Target, an Rrf2 family transcriptional regulator from Haloarculaceae: MSSIELTPSQKTILQELINLYRESESAVKGEDIASKVDRNPGTIRNQMQSLKALQLVEGVPGPKGGYKPTATAYDTL

Starting binder, an antibody Fv: VH: QVQLVQSGAEVKKPGASVKVSCKASGYTFTNSAIHWVRQAPGQGLEWMGYITADYGKTEYNQKFKDRVTMTRDTSTSTVYMELSSLRSEDTAVYYCAREDWFDGDIDYWGQGTLVTVSS VL: DVVMTQSPLSLPVTLGQPASISCRSSQSLLDKNGNNELHWFQQRPGQSPRRLIYKASNRASGVPDRFSGSGSGTDFTLKISRVEAEDVGVYYCSQFLELPLTFGGGTKVEIK

Modelled complex:
Amino acid sequence: MSSIELTPSQKTILQELINLYRESESAVKGEDIASKVDRNPGTIRNQMQSLKALQLVEGVPGPKGGYKPTATAYDTL
Amino acid sequence: QVQLVQSGAEVKKPGASVKVSCKASGYTFTNSAIHWVRQAPGQGLEWMGYITADYGKTEYNQKFKDRVTMTRDTSTSTVYMELSSLRSEDTAVYYCAREDWFDGDIDYWGQGTLVTVSS
Amino acid sequence: DVVMTQSPLSLPVTLGQPASISCRSSQSLLDKNGNNELHWFQQRPGQSPRRLIYKASNRASGVPDRFSGSGSGTDFTLKISRVEAEDVGVYYCSQFLELPLTFGGGTKVEIK
């Protein structure tokens, strides 16, 4: 399996998603990730879209929705 | 800018079906779910269900489960809602609305499609 | 299903005066992250709904600062500090905590 190199910022965001997902056992809103890493929400929004395009996160619809890490995310970090 | 543009008004007879389209633009379509909400004349808002744009996964309000079908076409960034076995009480404006997973709520609405069911 | 109850159903208000709309839910709308999954939409006459306030107290982009939301758990309030003519319409609260998504019955704001 080919590895995709993540920027330091992407690694930080993905790791934080994994941490929050593990704590809550539910999908994580992008706003909550942005708050936790204390960065511009617009930047985090764009980076979540990039991580989803890399198949490292997936969207979960509905009230308990948000983002969750994929199996590939765990293999990449 | 995010836009949801819906198909035009429809007049149907009881027992028929209607299929309403909702074309999305101004954002990455596959990063969203589209909800359908209807509003009968002079009434409030009623949630019908959603479909995810990426994989077409659906969840329907039990009230409509046997009569509603939602589909999407990623090549045209379009979602469809089909309601079958129409009754007069299905007369309503039907809205599509985007769920953005960053904020985790419904943020943008289409202009609405009036469906009139009469004999 | 989560029942959303709005009051008043009709709210005539004098131009330039404040308006206050109440929304109560049949259960707490706090999620595991401490967010209130309570949202306010404005529907002007003949238009589709637009997002006004999300997560109880956050103004959506482009919403004037005369609109504010407050409350937690089961009791929520939308306030307009100085009503303008363009604020006429029906206001809905909604919950995004559980499916089916549910809405309050609406509050019609009119200039008297």
């Amino acid at each position: 399996m080919s590895s995709i190199e993540l920027t330091p910022s992407q690694k930080t965001i993905l790791q934080e998603l994994i941490n929050l997902y593990r704590e809550s056992e539910s999908a994580v809103k992008g706003e909550d990730i942005a708050s936790k890493v204390d960065r511009n929400p617009g930047t985090i929004r764009n980076q979540m879209q990039s991580l989803k395009a890399l198949q490292l996160v997936e969207g979960v619809p509905g009230p308990k929705g948000g983002y969750k890490p994929t199996a590939t995310a765990y293999d990449t970090l | 800018q995010v836009q949801l543009v819906q198909s035009g008004a429809e007049v149907k007879k009881p027992g028929a079906s209607v299929k309403v389209s909702c074309k999305a633009s101004g954002y990455t379509f596959t990063n969203s779910a589209i909800h359908w909400v209807r509003q009968a004349p002079g009434q409030g808002l009623e949630w019908m269900g959603y479909i995810t744009a990426d994989y077409g996964k659906t969840e329907y309000n039990q009230k409509f489960k046997d009569r509603v079908t939602m589909t999407r076409d990623t090549s045209t960034s379009t979602v469809y809602m089909e309601l079958s076995s129409l009754r007069s009480e299905d007369t309503a404006v039907y809205y599509c609305a985007r769920e953005d997973w960053f904020d985790g709520d419904i943020d943008y609405w289409g202009q609405g499609t009036l469906v009139t069911v009469s004999s | 299903d989560v029942v959303m109850t709005q009051s008043p159903l009709s709210l005539p208000v004098t131009l330039g005066q404040p308006a206050s709309i109440s929304c109560r839910s049949s259960q707490s709308l706090l999620d595991k992250n401490g967010n209130n999954e309570l949202h306010w939409f404005q529907q002007r006459p003949g238009q589709s709904p637009r997002r006004l306030i999300y997560k109880a107290s956050n103004r959506a982009s482009g919403v004037p600062d005369r609109f504010s939301g407050s409350g937690s758990g089961t009791d929520f309030t939308l306030k307009i500090s100085r009503v303008e003519a363009e604020d006429v319409g029906v206001y809905y609260c909604s919950q995004f905590l559980e499916l089916p998504l549910t809405f309050g019955g609406g509050t019609k704001v009119e200039i008297k």

The site on the target combines helical residues (G30, E31, P41, I44, R45, M48, K52), strand residues (E58, G59, Y67) and a loop running through V60, P61, G62 and P63. At the start, heavy CDR-H3 lies across the helices and the loop, CDR-H2 meets target P61, and light CDR-L3 covers target P63. All structures and outcomes here are model predictions, and experiments might show something different.

Binder residues are marked heavy or light and numbered sequentially along each chain. Each variant is made from the best design so far, called the template, and compared with it.

## Heavy E99T, heavy G104I and light L101I

Problem: Are heavy E99T, heavy G104I and light L101I together a predicted upgrade over the template?

Solution: No, they are a predicted downgrade. In CDR-H3, heavy E99 packs against target P61 and hydrogen-bonds to the backbone of target G62, while the shorter threonine makes no lasting contact. Light I101 likewise gives up the leucine's hold on target P63. Heavy I104 adds packing against target K29, G62, G65 and G66, apparently too little to compensate, though no single replacement can be blamed.

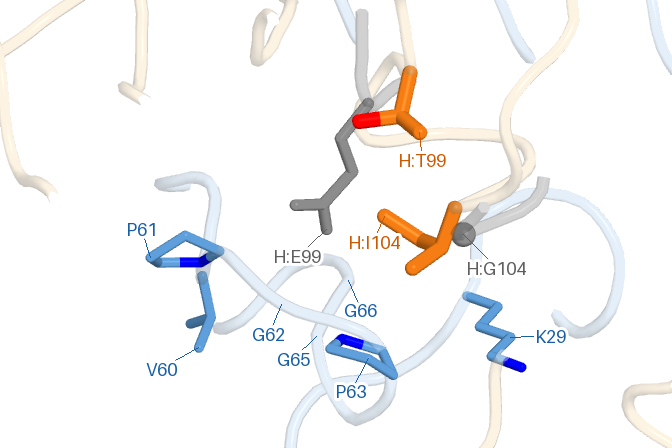
Heavy G104I and E99T are shown near target K29 and the loop around P61, with old side chains gray, new ones orange and target residues blue. Only one of the repeated predictions is pictured each time, with dashes for its possible hydrogen bonds; the text counts only contacts that most of the models share.

## Heavy T30E

Problem: Which direction does predicted binding move with heavy T30E?

Solution: Nowhere; it stays about flat. Heavy T30, in CDR-H1, hydrogen-bonds to target K52 through its backbone. Glutamate could in principle pair with that lysine, but it only grazes it, and the template stays.

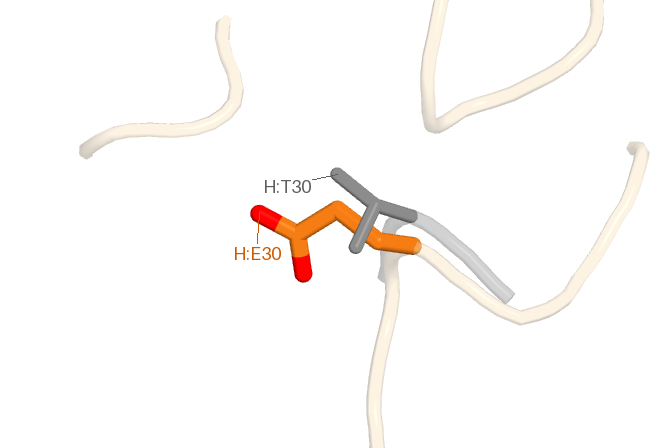
Heavy T30E is shown, with no target residue near enough to be drawn.

## Light L97Y

Problem: Would dropping light L97Y from the panel mean missing a better predicted binder?

Solution: Yes, keep it; predicted binding improves, and this variant becomes the template. The leucine in CDR-L3 just brushes target P63, and the tyrosine brushes both P63 and K64. Such faint contacts do not really explain the gain.

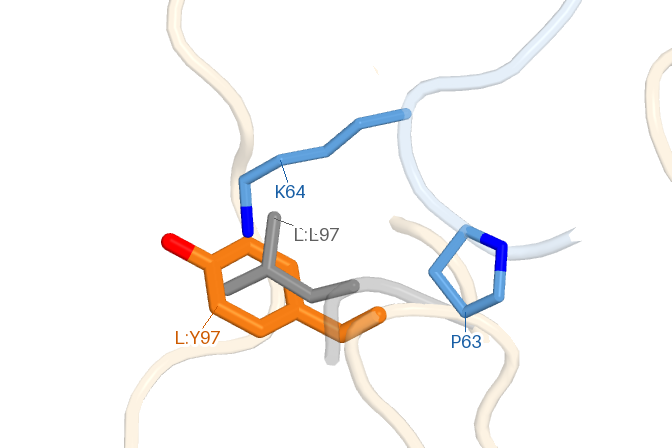
Light L97Y is shown beside target P63 and K64.

## Light F96Y

Problem: Say whether light F96Y hurts or helps predicted binding.

Solution: It hurts in the model. Both rings at this CDR-L3 position lie against target G62 and P63, and heavy W101 even gains contact with target K52. The added hydroxyl may be awkward to bury, but the contacts show no clear cause.

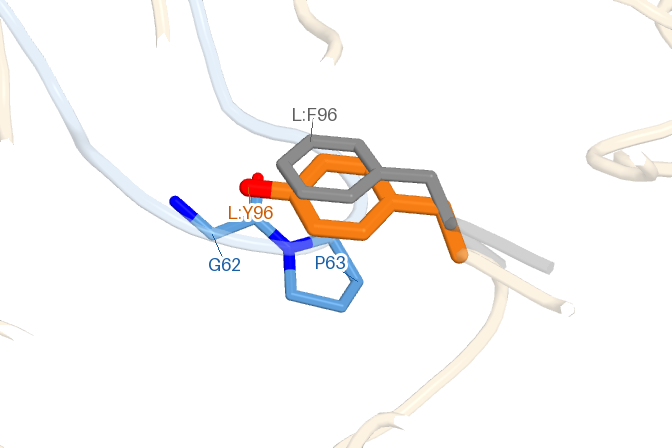
Light F96Y is shown with target G62 and P63.

## Heavy A33F

Problem: Is heavy A33F an upgrade over the template for predicted binding?

Solution: No, it is a predicted downgrade. The CDR-H1 alanine hardly reaches target P61, whereas phenylalanine rests against it. However, heavy W101 loses that proline and picks up target K52. The new ring seems to displace an existing partner in a crowded spot.

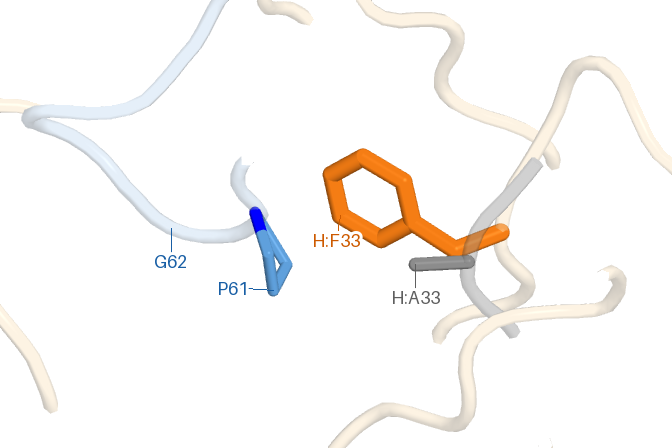
Heavy A33F is shown next to target P61 and G62.

## Heavy F102K

Problem: Which way does predicted binding go with heavy F102K?

Solution: Downward, in the model. Heavy F102, in CDR-H3, nestles among target G30, E31, P41, I44 and R45, and its backbone hydrogen-bonds to those of G30 and E31. Lysine keeps only the contact with R45. The binder shifts, and heavy D100 loses its salt bridge to that arginine, although heavy K57 finds target E58. A positive charge probably suits neither the largely nonpolar pocket nor the arginine beside it.

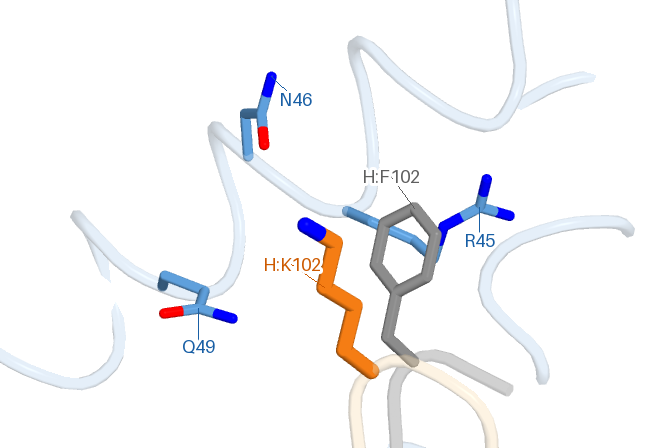
Heavy F102K is shown near target R45, N46 and Q49, with the old binder laid onto the new pose.

## Heavy Y50L

Problem: I'm tempted to drop heavy Y50L. Would that mean missing a better predicted binder?

Solution: No, it is expected to bind about the same, and the template stays. Tyrosine and leucine at this CDR-H2 position both press against target P61, which suggests that nonpolar bulk serves here without a ring or a hydroxyl.

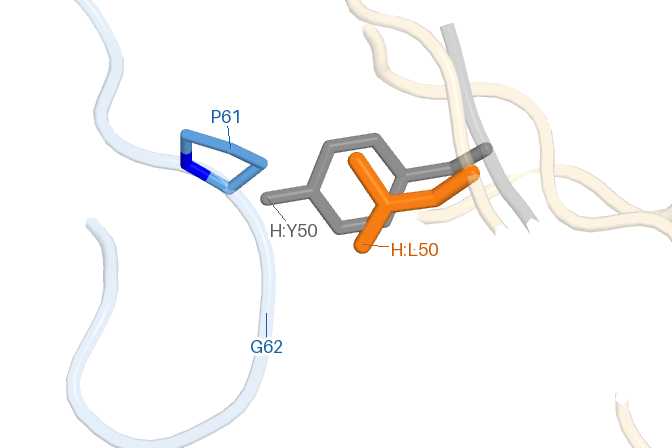
Heavy Y50L is shown against target P61 and G62.

## Light K55N

Problem: Does light K55N hurt or help predicted binding?

Solution: Neither, so the template is unchanged. Light K55, in CDR-L2, forms a salt bridge with target E31 that asparagine cannot keep, and light F96 also slips off target P63. Meanwhile light Y54 hydrogen-bonds to E31, and light E37 pairs with target K29. These gains may offset the losses.

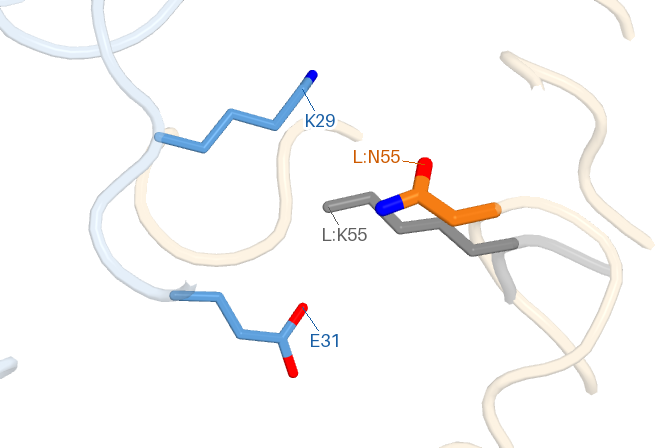
Light K55N is shown with target K29 and E31.

## Heavy F102H

Problem: Does heavy F102H count as an upgrade in predicted binding?

Solution: No, the model makes it a downgrade. Histidine keeps the phenylalanine's backbone hydrogen bonds and packing partners, but heavy D103 loses its salt bridge to target R45. That loss may contribute, and a smaller, more polar ring is plausibly a poorer match for target P41 and I44.

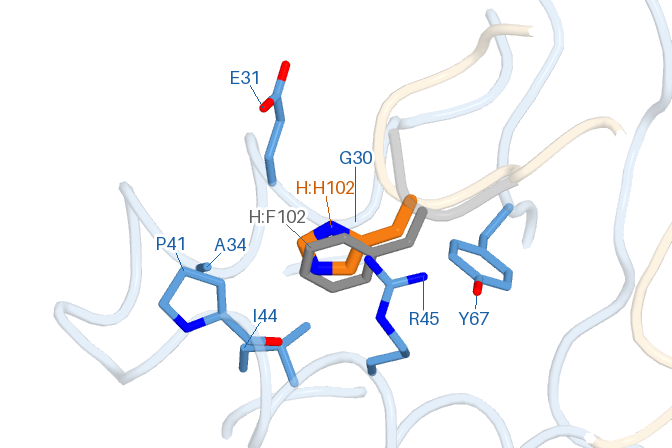
Heavy F102H is shown among target G30, E31, P41, I44, R45 and Y67.

## Heavy E99K

Problem: Which direction does predicted binding take with heavy E99K?

Solution: Steeply downward, by prediction. Lysine cannot accept a hydrogen bond from the backbone of target G62 as glutamate does, and it no longer packs against target P61. Light F96 and L101 also lose their contacts with this loop, so the glutamate appears to help seat it against both chains.

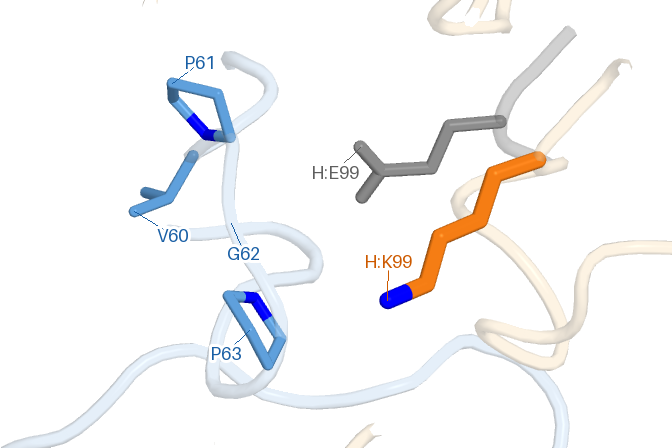
Heavy E99K is shown beside target V60, P61, G62 and P63.

## Heavy T52D, heavy K57A and light L30V

Problem: Would leaving out the variant with heavy T52D, heavy K57A and light L30V mean missing a better predicted binder?

Solution: Yes, it is predicted to bind better, and all three replacements enter the template. Heavy D52, in CDR-H2, packs against target P61 as the threonine does. Heavy 57 and light 30 have no lasting target contact before or after. The gains appear elsewhere: heavy N31 hydrogen-bonds to target K52, heavy Y55 hydrogen-bonds to target E58, and heavy A33 settles against P61. The heavy loops may sit more snugly, but the credit cannot be divided.

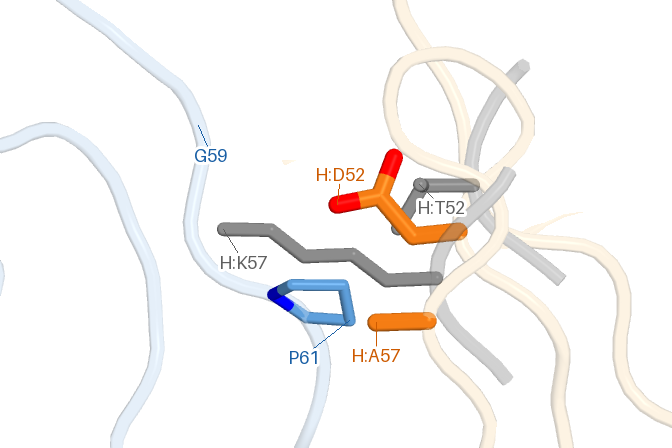
Heavy T52D and K57A are shown with target G59 and P61.

## Heavy E99D, heavy G104A and light F96S

Problem: Say whether heavy E99D, heavy G104A and light F96S together hurt or help predicted binding.

Solution: They hurt badly in the model. Aspartate keeps the charge of heavy E99 but loses its contacts with target P61 and G62, perhaps for lack of reach. Light S96 leaves target G62 and P63, and heavy A104 only skims target K29 and E31. The binder shifts, and heavy T30 and N31 lose their hydrogen bonds to target K52. A weakened grip on the loop is a likely cause, though this variant isolates no replacement.

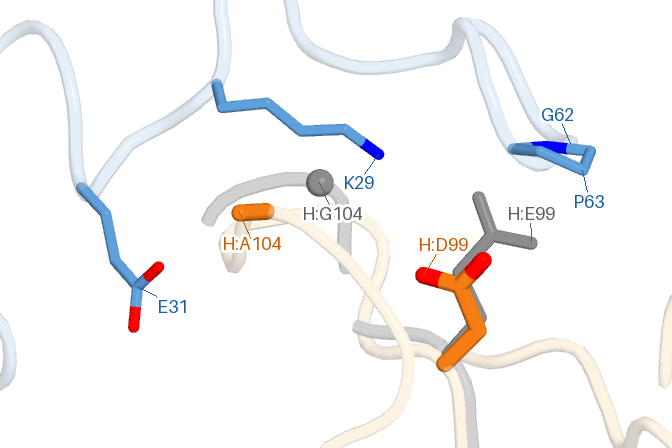
Heavy E99D and G104A are shown near target K29, E31, G62 and P63, with the old binder laid onto the new pose.

## Light F96G

Problem: Is light F96G a predicted upgrade over the template?

Solution: No, it is a predicted downgrade. Without the ring, packing against target G62 and P63 dwindles to a faint touch on P63. Since tyrosine also fares worse, the position seems to prefer a large, wholly nonpolar side chain.

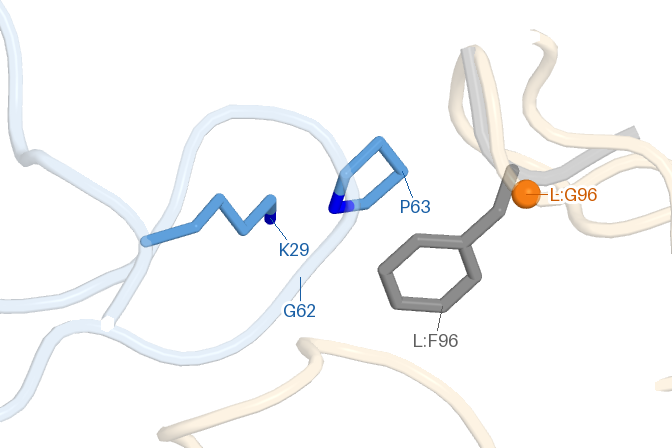
Light F96G is shown with target K29, G62 and P63.

## Heavy W101I

Problem: Where does predicted binding move with heavy W101I?

Solution: Upward in the model, making this variant the template. The CDR-H3 isoleucine keeps the tryptophan's packing against target G59, V60, P61 and Y67, giving up G66. Next door, heavy F102 loses target E31, including the backbone hydrogen bond, but gains target M48 and Y67. Heavy Y55 trades its hydrogen bond to target E58 for packing. The smaller side chain may let the neighboring ring settle further into the nonpolar pocket.

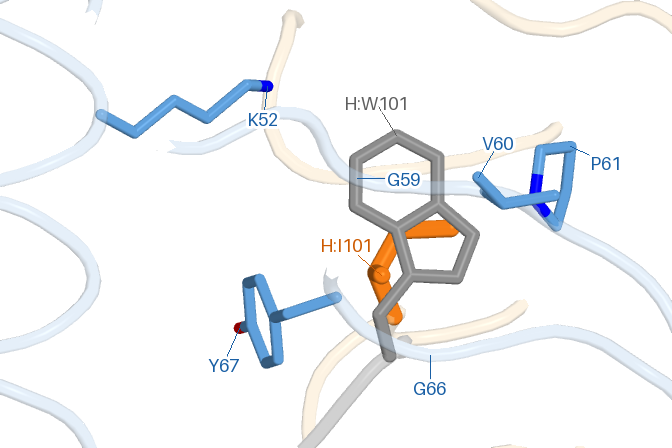
Heavy W101I is shown among target K52, G59, V60, P61, G66 and Y67.

## Heavy E99K alongside I101

Problem: I'm tempted to drop heavy E99K on this newer template. Would that mean missing a better predicted binder?

Solution: No, drop it; predicted binding falls sharply. The hydrogen bond to target G62 again disappears, and heavy 99, A33 and I101 all lose their packing against target P61. The dependence on glutamate seems to persist despite the changes around it.

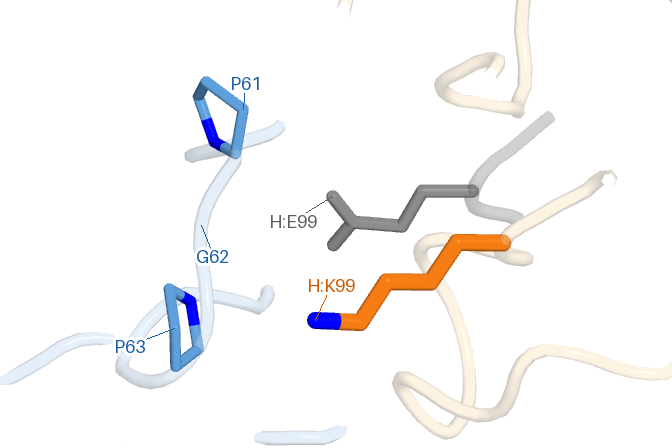
Heavy E99K is shown near target P61, G62 and P63.

## Heavy F102K alongside I101

Problem: Does heavy F102K hurt or help predicted binding on this template?

Solution: It hurts greatly in the model. Phenylalanine now contacts target G30, P41, I44, R45, M48 and Y67, while lysine keeps only R45 and loses the backbone hydrogen bond to G30. Heavy D100 and D103 both lose their salt bridges to R45. The replacement probably empties the pocket and upsets the charge pairing at its rim.

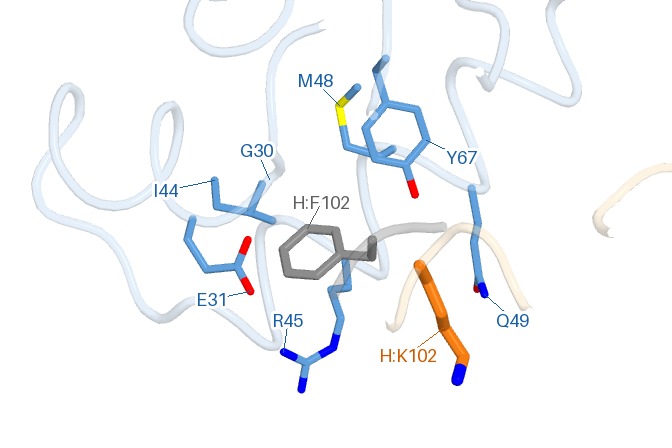
Heavy F102K is shown with target G30, E31, I44, R45, M48 and Y67.

## Heavy Y50F, heavy F102I and light L99Y

Problem: Are heavy Y50F, heavy F102I and light L99Y together an upgrade for predicted binding?

Solution: No, they are a predicted downgrade. Heavy F50 still covers target P61 and G62, and light Y99 still covers target P63. Heavy I102 keeps the backbone hydrogen bond to target G30 but falls short of target P41 and I44, and light K32 loses a hydrogen bond to target S26. An underfilled pocket would fit the other results at heavy 102, though the three replacements are not separated.

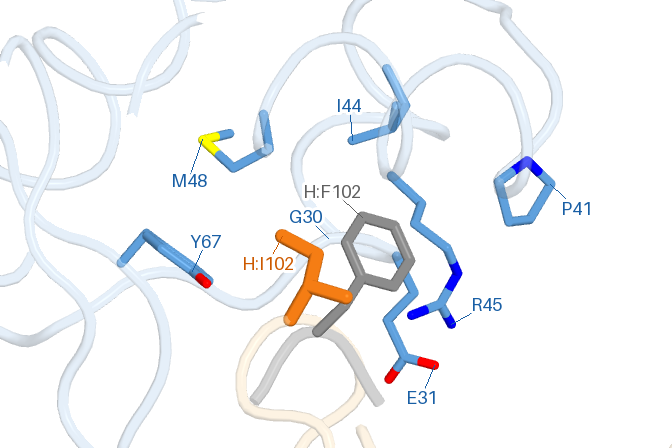
Heavy F102I is shown among target G30, E31, P41, I44, R45, M48 and Y67.

## What the predictions favor

The best design carries heavy T52D, K57A and W101I with light L30V and L97Y. It is predicted to bind far better than the start, and its modelled interface is confident.

Final sequence: VH: QVQLVQSGAEVKKPGASVKVSCKASGYTFTNSAIHWVRQAPGQGLEWMGYIDADYGATEYNQKFKDRVTMTRDTSTSTVYMELSSLRSEDTAVYYCAREDIFDGDIDYWGQGTLVTVSS VL: DVVMTQSPLSLPVTLGQPASISCRSSQSLVDKNGNNELHWFQQRPGQSPRRLIYKASNRASGVPDRFSGSGSGTDFTLKISRVEAEDVGVYYCSQFYELPLTFGGGTKVEIK

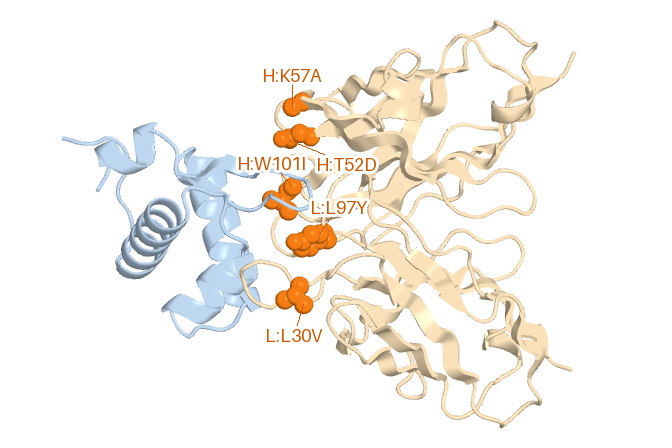
The whole final complex is shown with the target pale blue, the binder pale orange and side chains that differ from the start as orange spheres.

The predictions favor a binder that holds both the target's P61–P63 loop and the pocket lined by target P41, I44, M48 and Y67. At the loop, they favor glutamate at heavy 99 for the G62 backbone, phenylalanine at light 96, and isoleucine over tryptophan at heavy 101. Heavy 33 does better small, heavy 50 accepts tyrosine or leucine, and light 97 prefers tyrosine for unclear reasons.

In the pocket, they favor phenylalanine at heavy 102, flanked by heavy D100 and D103 pairing with target R45. Heavy T30, N31 and D54 supply polar contacts to target K52. The replacements to avoid are lysine at heavy 99 or 102, histidine at heavy 102, a bulky ring at heavy 33, and removing or hydroxylating the ring at light 96.